Substitutions in a minibinder against an Agrobacterium ArsR/SmtB regulator

The target was a metalloregulatory transcription factor of the ArsR/SmtB family from Agrobacterium, possibly just one domain of it. The site was mostly helical, with nonpolar side chains flanked by charged ones. All structures and binding effects here were computed, and none was measured.

Target sequence: MLKPVDLMAAMANEHRLDILRLLLQQEINVSDLANRIGLSHSALSQHLAKLRAFNLVQTRRDAQTVYYSSRHHAARMLIDCLDAIENEPSHPIERSKLDHEVNEYALL

Starting 80-residue minibinder: SSALEEFLEALKESPNPGSKKEFFVKLLEGIGEFLAENDGKISEEELDKLVDAAMKVIGSSISRKRLKKLIKAIIEAVSQ

Predicted complex (target, then binder):
Amino acid sequence: MLKPVDLMAAMANEHRLDILRLLLQQEINVSDLANRIGLSHSALSQHLAKLRAFNLVQTRRDAQTVYYSSRHHAARMLIDCLDAIENEPSHPIERSKLDHEVNEYALL
Amino acid sequence: SSALEEFLEALKESPNPGSKKEFFVKLLEGIGEFLAENDGKISEEELDKLVDAAMKVIGSSISRKRLKKLIKAIIEAVSQ
């Protein structure tokens, strides 16, 4: 059973957030993932091991290639929260009237 | 709880995080430690204190109402 503190500890890292964002969108093999994140295979392997230990990611083998993905519901919800924060306007002056009305994506 | 109070003090003393991702990491760390000590529960008063401290760190680019909804969503997501 995954406790909230374990889930949050596994996701409280900038690289692991980037990894999860990609793996929630598509299935990716280890080499492509390392290139996209900008990590060595060794550093990526350590992050993936932590994510795998908490069942935040899963693997599929196709011949000699291992693919990673994520279907974790709480991870998706937390990445959506991060995306909402990162997409917040930094200066609300010119669009303030429209931005007052609705924050529907914050209601997930 | 003492974990939430320690986290709130650290937020007040931090300058600005270098990025919104870095802020989110710190928020996850603080909420996670707090929920571990309180079996996944946070009072409305504690939630409001957390939201107010987070507003001081992230700045005025997000409304308080919206930030509170996001923090509640984080807590609900991890408490399932």

The binder faced the target with helices 2 and 4. On helix 2, F24 lay against the target's L17, L78, C81, L82 and I85, and L28 against the target's M8, M11 and A12. Each variant was built from and compared with the incumbent, the best design so far. All substitutions were in the binder.

The first variant, K20R, K21Q, E22L and V78A, came out behind in the prediction. Q21 hydrogen-bonded to the target's D18 where lysine had formed a salt bridge, and A78 on helix 4 only grazed the target's P4 and M8, against which valine had packed. Either loss could have mattered.

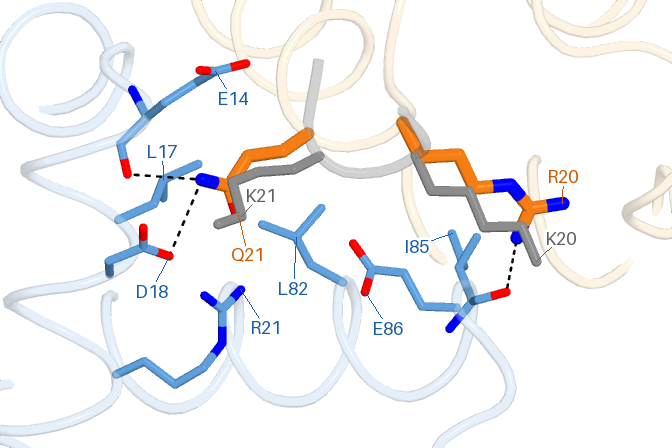
K21Q and K20R near the target's E14, D18 and I85, with old side chains gray, new ones orange and target residues blue. The close-ups each come from a single predicted structure, whose polar contacts are dashed; the text goes by what most predictions agree on, which may be fewer bonds.

With L28P, E29D, L35Q and L70F, the modelled interaction got much weaker, and the binder could not be placed reliably. Proline in the middle of helix 2 was a likely culprit, since it lacks a backbone hydrogen-bond donor and replaced a leucine central to the interface.

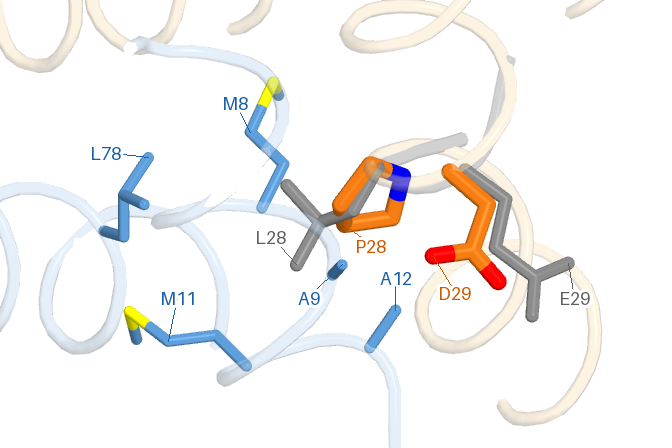
L28P and E29D laid onto the earlier pose, beside the target's M8, M11 and A12.

L28Q, E29L, S61E and R66N came out far behind in the prediction, again without a dependable pose. Glutamine put a polar group where leucine had met nonpolar target residues, and asparagine removed the charge that R66 had paired with the target's E88.

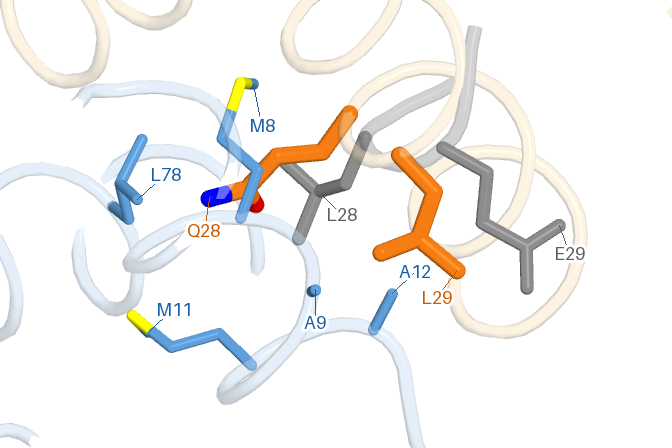
L28Q and E29L laid onto the earlier pose, near the target's M8, M11 and A12.

E22G alone made the modelled interaction stronger and became the incumbent. This helix 2 glutamate had sat close to the target's E14, which glycine hardly touched, and the binder's F23 now reached the target's I85. Relief of charge repulsion probably helped, although E22L had removed the same charge without rescuing the first variant.

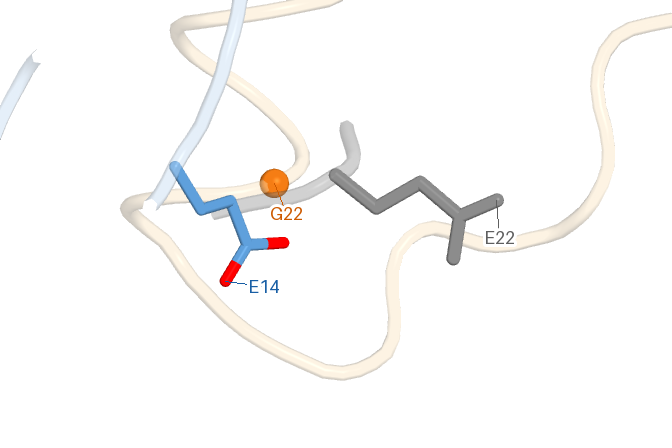
E22G beside the target's E14.

F24W with L70Y came out behind in the prediction. The pose shifted, and W24 kept the target's L82 and I85 but lost L17, L78 and C81. Y70 on helix 4 added the target's A84. The larger rings may have kept the binder from seating as before.

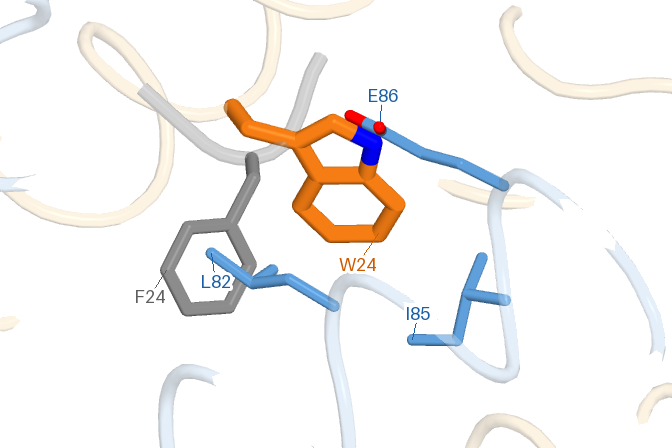
F24W near the target's L82 and I85, with the old binder laid onto the new pose.

The modelled interaction weakened sharply with L27V, I31R, S60E and V78F, and no convincing complex emerged. Arginine put charge where I31 had touched the target's M8, while phenylalanine may have crowded the target's P4, L7, M8 and L78. The hydrogen bond from S60 to the target's R95 was also at stake.

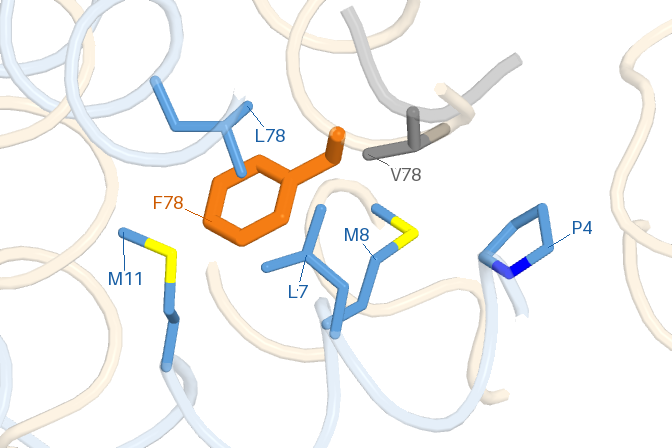
V78F laid onto the earlier pose, among the target's P4, L7, M8 and L78.

F23M, L27V, G32L and S60P fell far behind in the prediction, leaving the pose uncertain. F23 had contacted the target's I85, and G32 had skimmed the target's V5 and M8, where leucine might not have fitted. No single cause could be separated out.

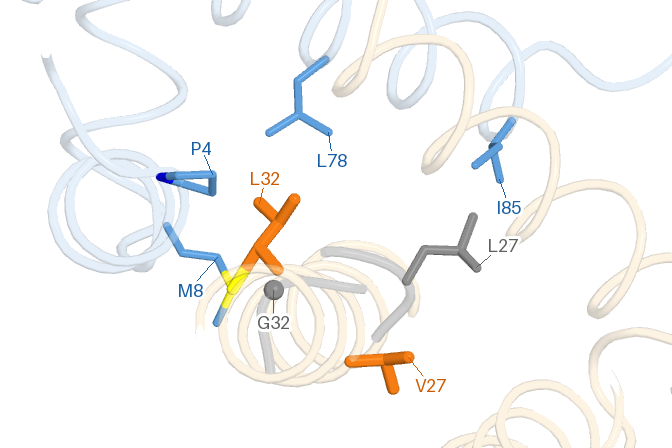
G32L and L27V with the target's P4, M8, L78 and I85.

K20M, K21R, E29K and A36D came out ahead in the prediction and were all carried forward. The binder's new R21 kept the salt bridge to the target's D18 and added one to E86, despite lying near the target's own R21. Arginine's broad charged group suits such a cluster of carboxylates. D36 paired with the target's K3, M20 packed on the target's I85, and K29 retained the contact with the target's A12. The credit belonged to the set.

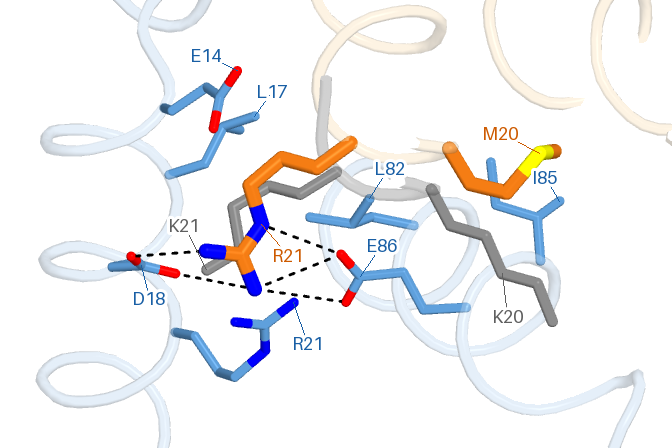
K21R and K20M near the target's E14, D18, I85 and E86.

S60D left the modelled interaction essentially unchanged and was not kept. In this design, neither serine nor aspartate at that loop position made a lasting contact with the target.

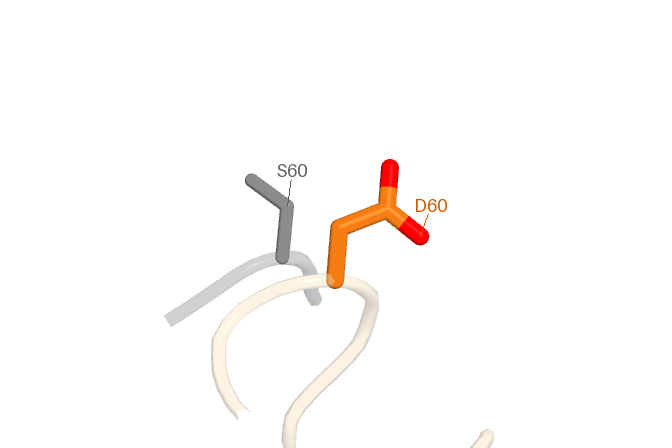
S60D, with no target residue close enough to draw.

L28V by itself weakened the modelled interaction. Valine still touched the target's A12 and L78 and exchanged M11 for M8, but the binder's K29 lost the target's A12, while A77 and V78 lost the target's L78. A shorter side chain here apparently loosened the packing of both helices.

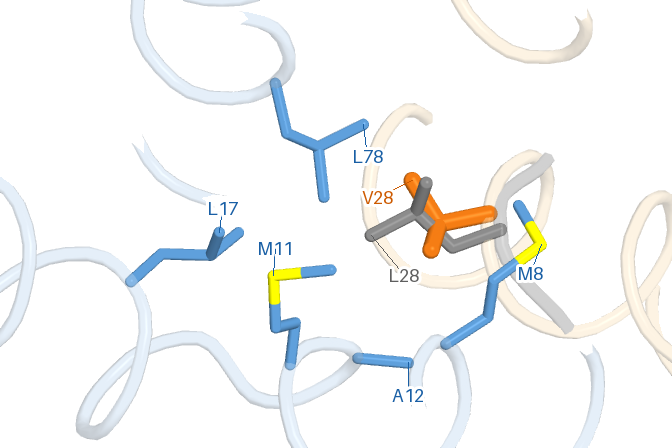
L28V among the target's M8, M11, A12 and L78.

R21Y, E33R, A77I and Q80I came out far behind in the prediction, with no trustworthy pose. Tyrosine could not replace arginine's salt bridges to the target's D18 and E86, a plausible cause, though the changes at 77 and 80 also altered contacts around the target's M77.

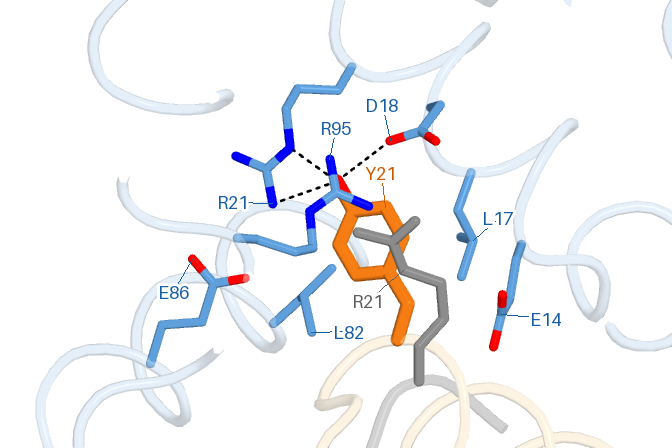
R21Y facing the target's E14, D18 and E86.

K26F, L28I, L50I and A73V strengthened the modelled interaction, giving a new incumbent. I28 held the target's A12 and L78 and traded M11 for M8 and L17. V73 on helix 4 packed against the target's M77 and C81, where alanine had merely brushed C81. The binder's R21 also gained a salt bridge and a backbone hydrogen bond with the target's E14. F26 and I50 made no steady target contact, so fuller packing at 28 and 73 was the likelier explanation.

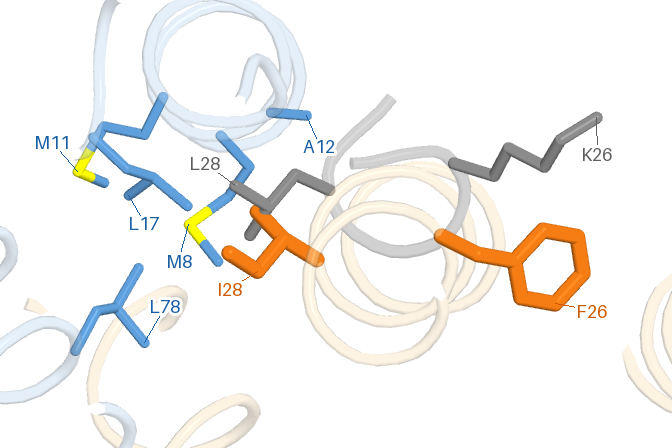
L28I and K26F, with the target's M8, A12, L17 and L78.

M20Q, E33S, K56E and V78I came out behind in the prediction. I78 added the target's P4, but Q20 and S33 slackened their contacts with the target's I85 and V5, respectively. The binder's F24 regained the target's I85 but lost L78 and C81, and the salt bridge to the target's E14 disappeared. Those losses seemed to outweigh the gains.

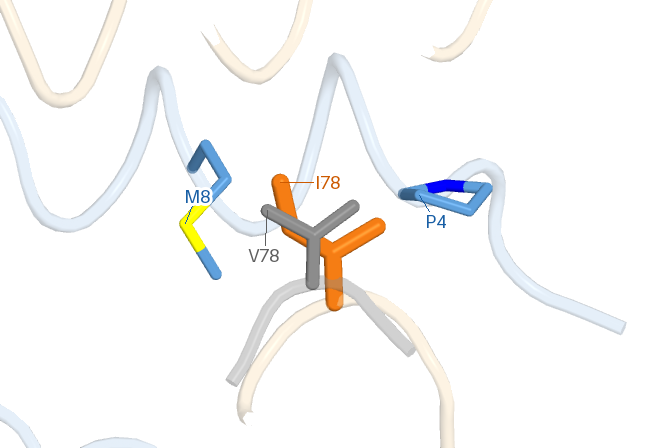
V78I beside the target's P4 and M8.

Under R21K, M55L, S60N and S63I, the modelled interaction became far weaker and the pose moved. Lysine kept the salt bridge to the target's D18 but not those to E14 and E86. The other substituted positions had little or no target contact, which made the loss of arginine the leading suspect.

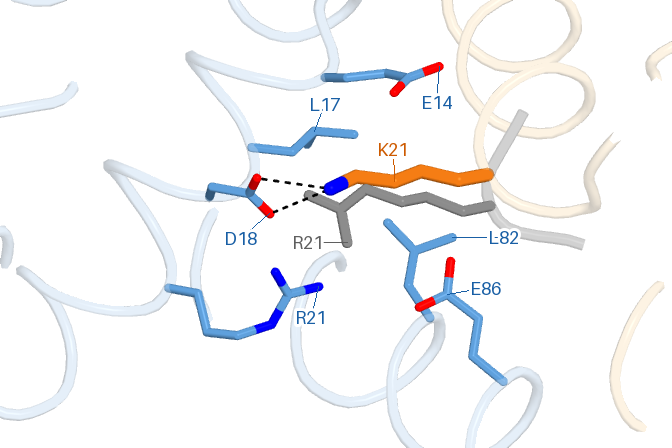
R21K near the target's E14, D18 and E86.

G32P with A77I came out ahead in the prediction and took over as incumbent. In a shifted pose, P32 on helix 2 packed on the target's V5 and M8, which glycine had only skimmed. I77 on helix 4 added the target's M8 to alanine's contacts with A74, M77 and L78. Extra nonpolar surface around that methionine probably outweighed proline's usual cost in a helix and the lost salt bridge to the target's E86. A77I had appeared earlier beside R21Y, so that setback had not ruled it out.

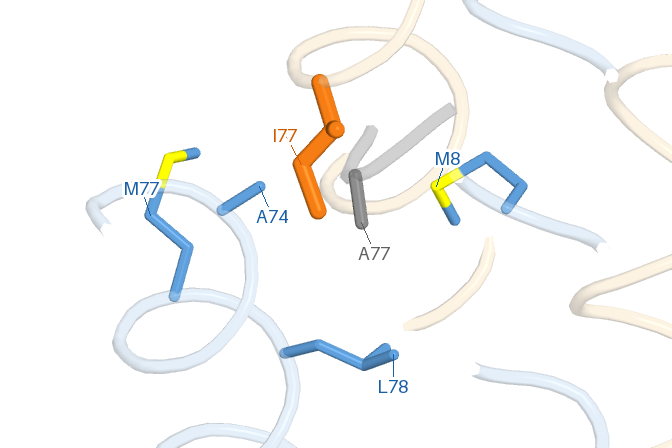
A77I against the target's M8, A74, M77 and L78.

E33D came out about level in the prediction, and the incumbent stayed. Both acidic side chains only grazed the target's V5, so shortening this helix 2 residue changed little.

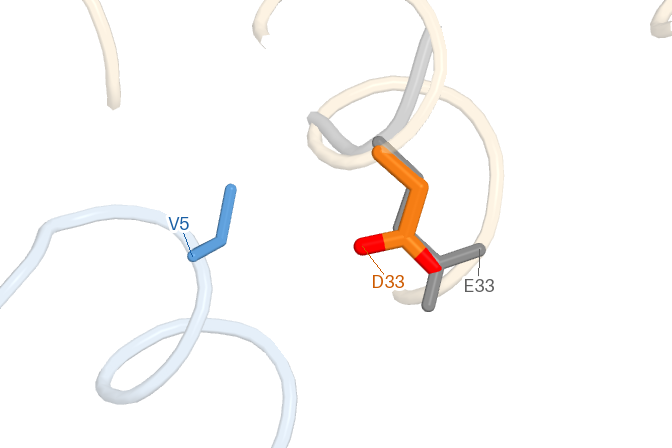
E33D near the target's V5.

P32G, I62A, S63I and L70F made the modelled interaction much weaker. The pose shifted, glycine gave up the packing on the target's V5 and M8, and A62 in the loop let go of the target's I85. The binder's R21 lost its polar bonds to the target's E14 while regaining E86. F70 reached the target's L78 as well as leucine's partners, but evidently did not compensate.

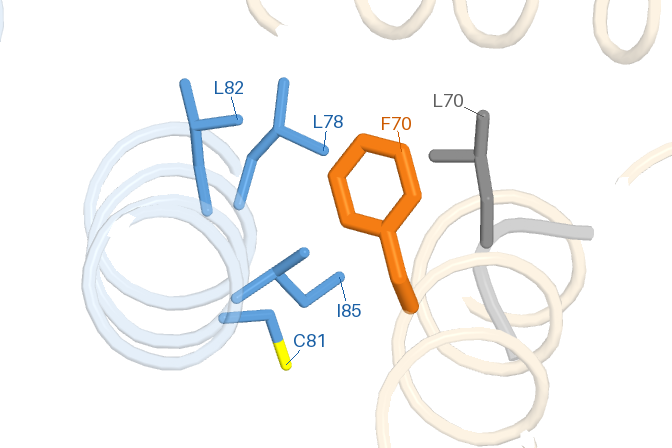
L70F among the target's L78, C81, L82 and I85.

K29Q made no appreciable difference to the modelled interaction and was set aside. Glutamine touched the target's A12 more lightly than lysine had, suggesting that neither this contact nor the charge mattered much.

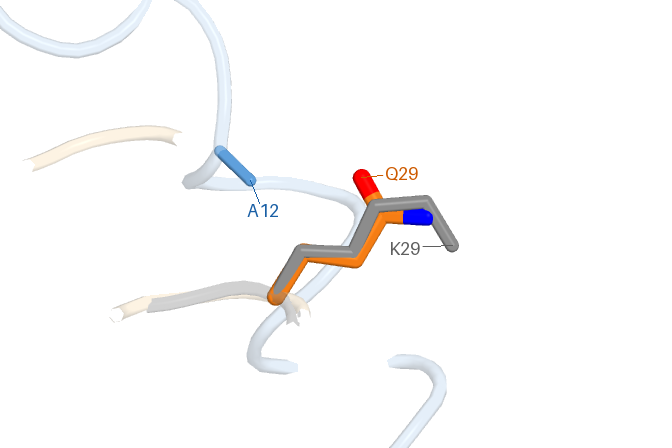
K29Q beside the target's A12.

R21K with P32G came out behind in the prediction. Lysine retained the salt bridge to the target's D18 but lost the salt bridge and backbone hydrogen bond to E14, while glycine withdrew from the target's V5 and M8. Both reversions removed contacts, and their shares could not be separated.

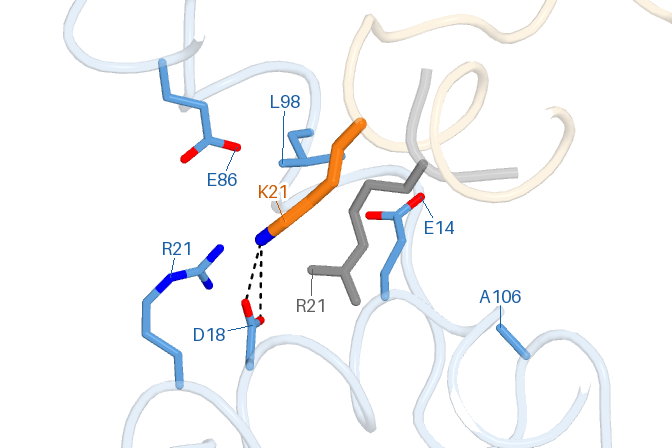
R21K near the target's E14, D18 and R21.

The best design overall was the incumbent formed by G32P and A77I. It came out far ahead of the start in the prediction, with a confidently modelled interface, and carried K20M, K21R, E22G, K26F, L28I, E29K, G32P, A36D, L50I, A73V and A77I.

Final sequence: SSALEEFLEALKESPNPGSMRGFFVFLIKGIPEFLDENDGKISEEELDKIVDAAMKVIGSSISRKRLKKLIKVIIEIVSQ

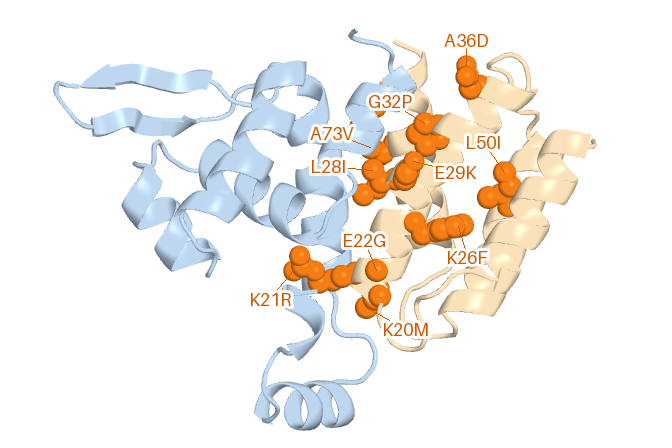
The final complex, with the target pale blue, the binder pale orange and side chains that differ from the start as orange spheres.

For this target, the predictions favored a closely fitted nonpolar face with a positive charge at its edge. On binder helix 2, that meant F24 against the target's L82 and I85, V25 against A12 to E14, isoleucine or leucine at 28 over A12 and L78, and a compact proline at 32 against V5 and M8. On helix 4, it meant aliphatic L70, V73, I77 and V78, together covering the target's M8 and its M77 to I85 stretch. Arginine was favored at binder position 21, facing the target's E14 and D18, and the binder's R66 paired with the target's E88.

The predictions argued most directly against glutamate at binder position 22 and against shrinking position 28 to valine, both tested alone. Proline or glutamine at 28, larger aromatics at 24, 70 or 78, and replacements for arginine at 21 also fared poorly, though always alongside other substitutions. Binder positions 29, 33 and 60 tolerated the modest polar changes tried singly, with no predicted gain.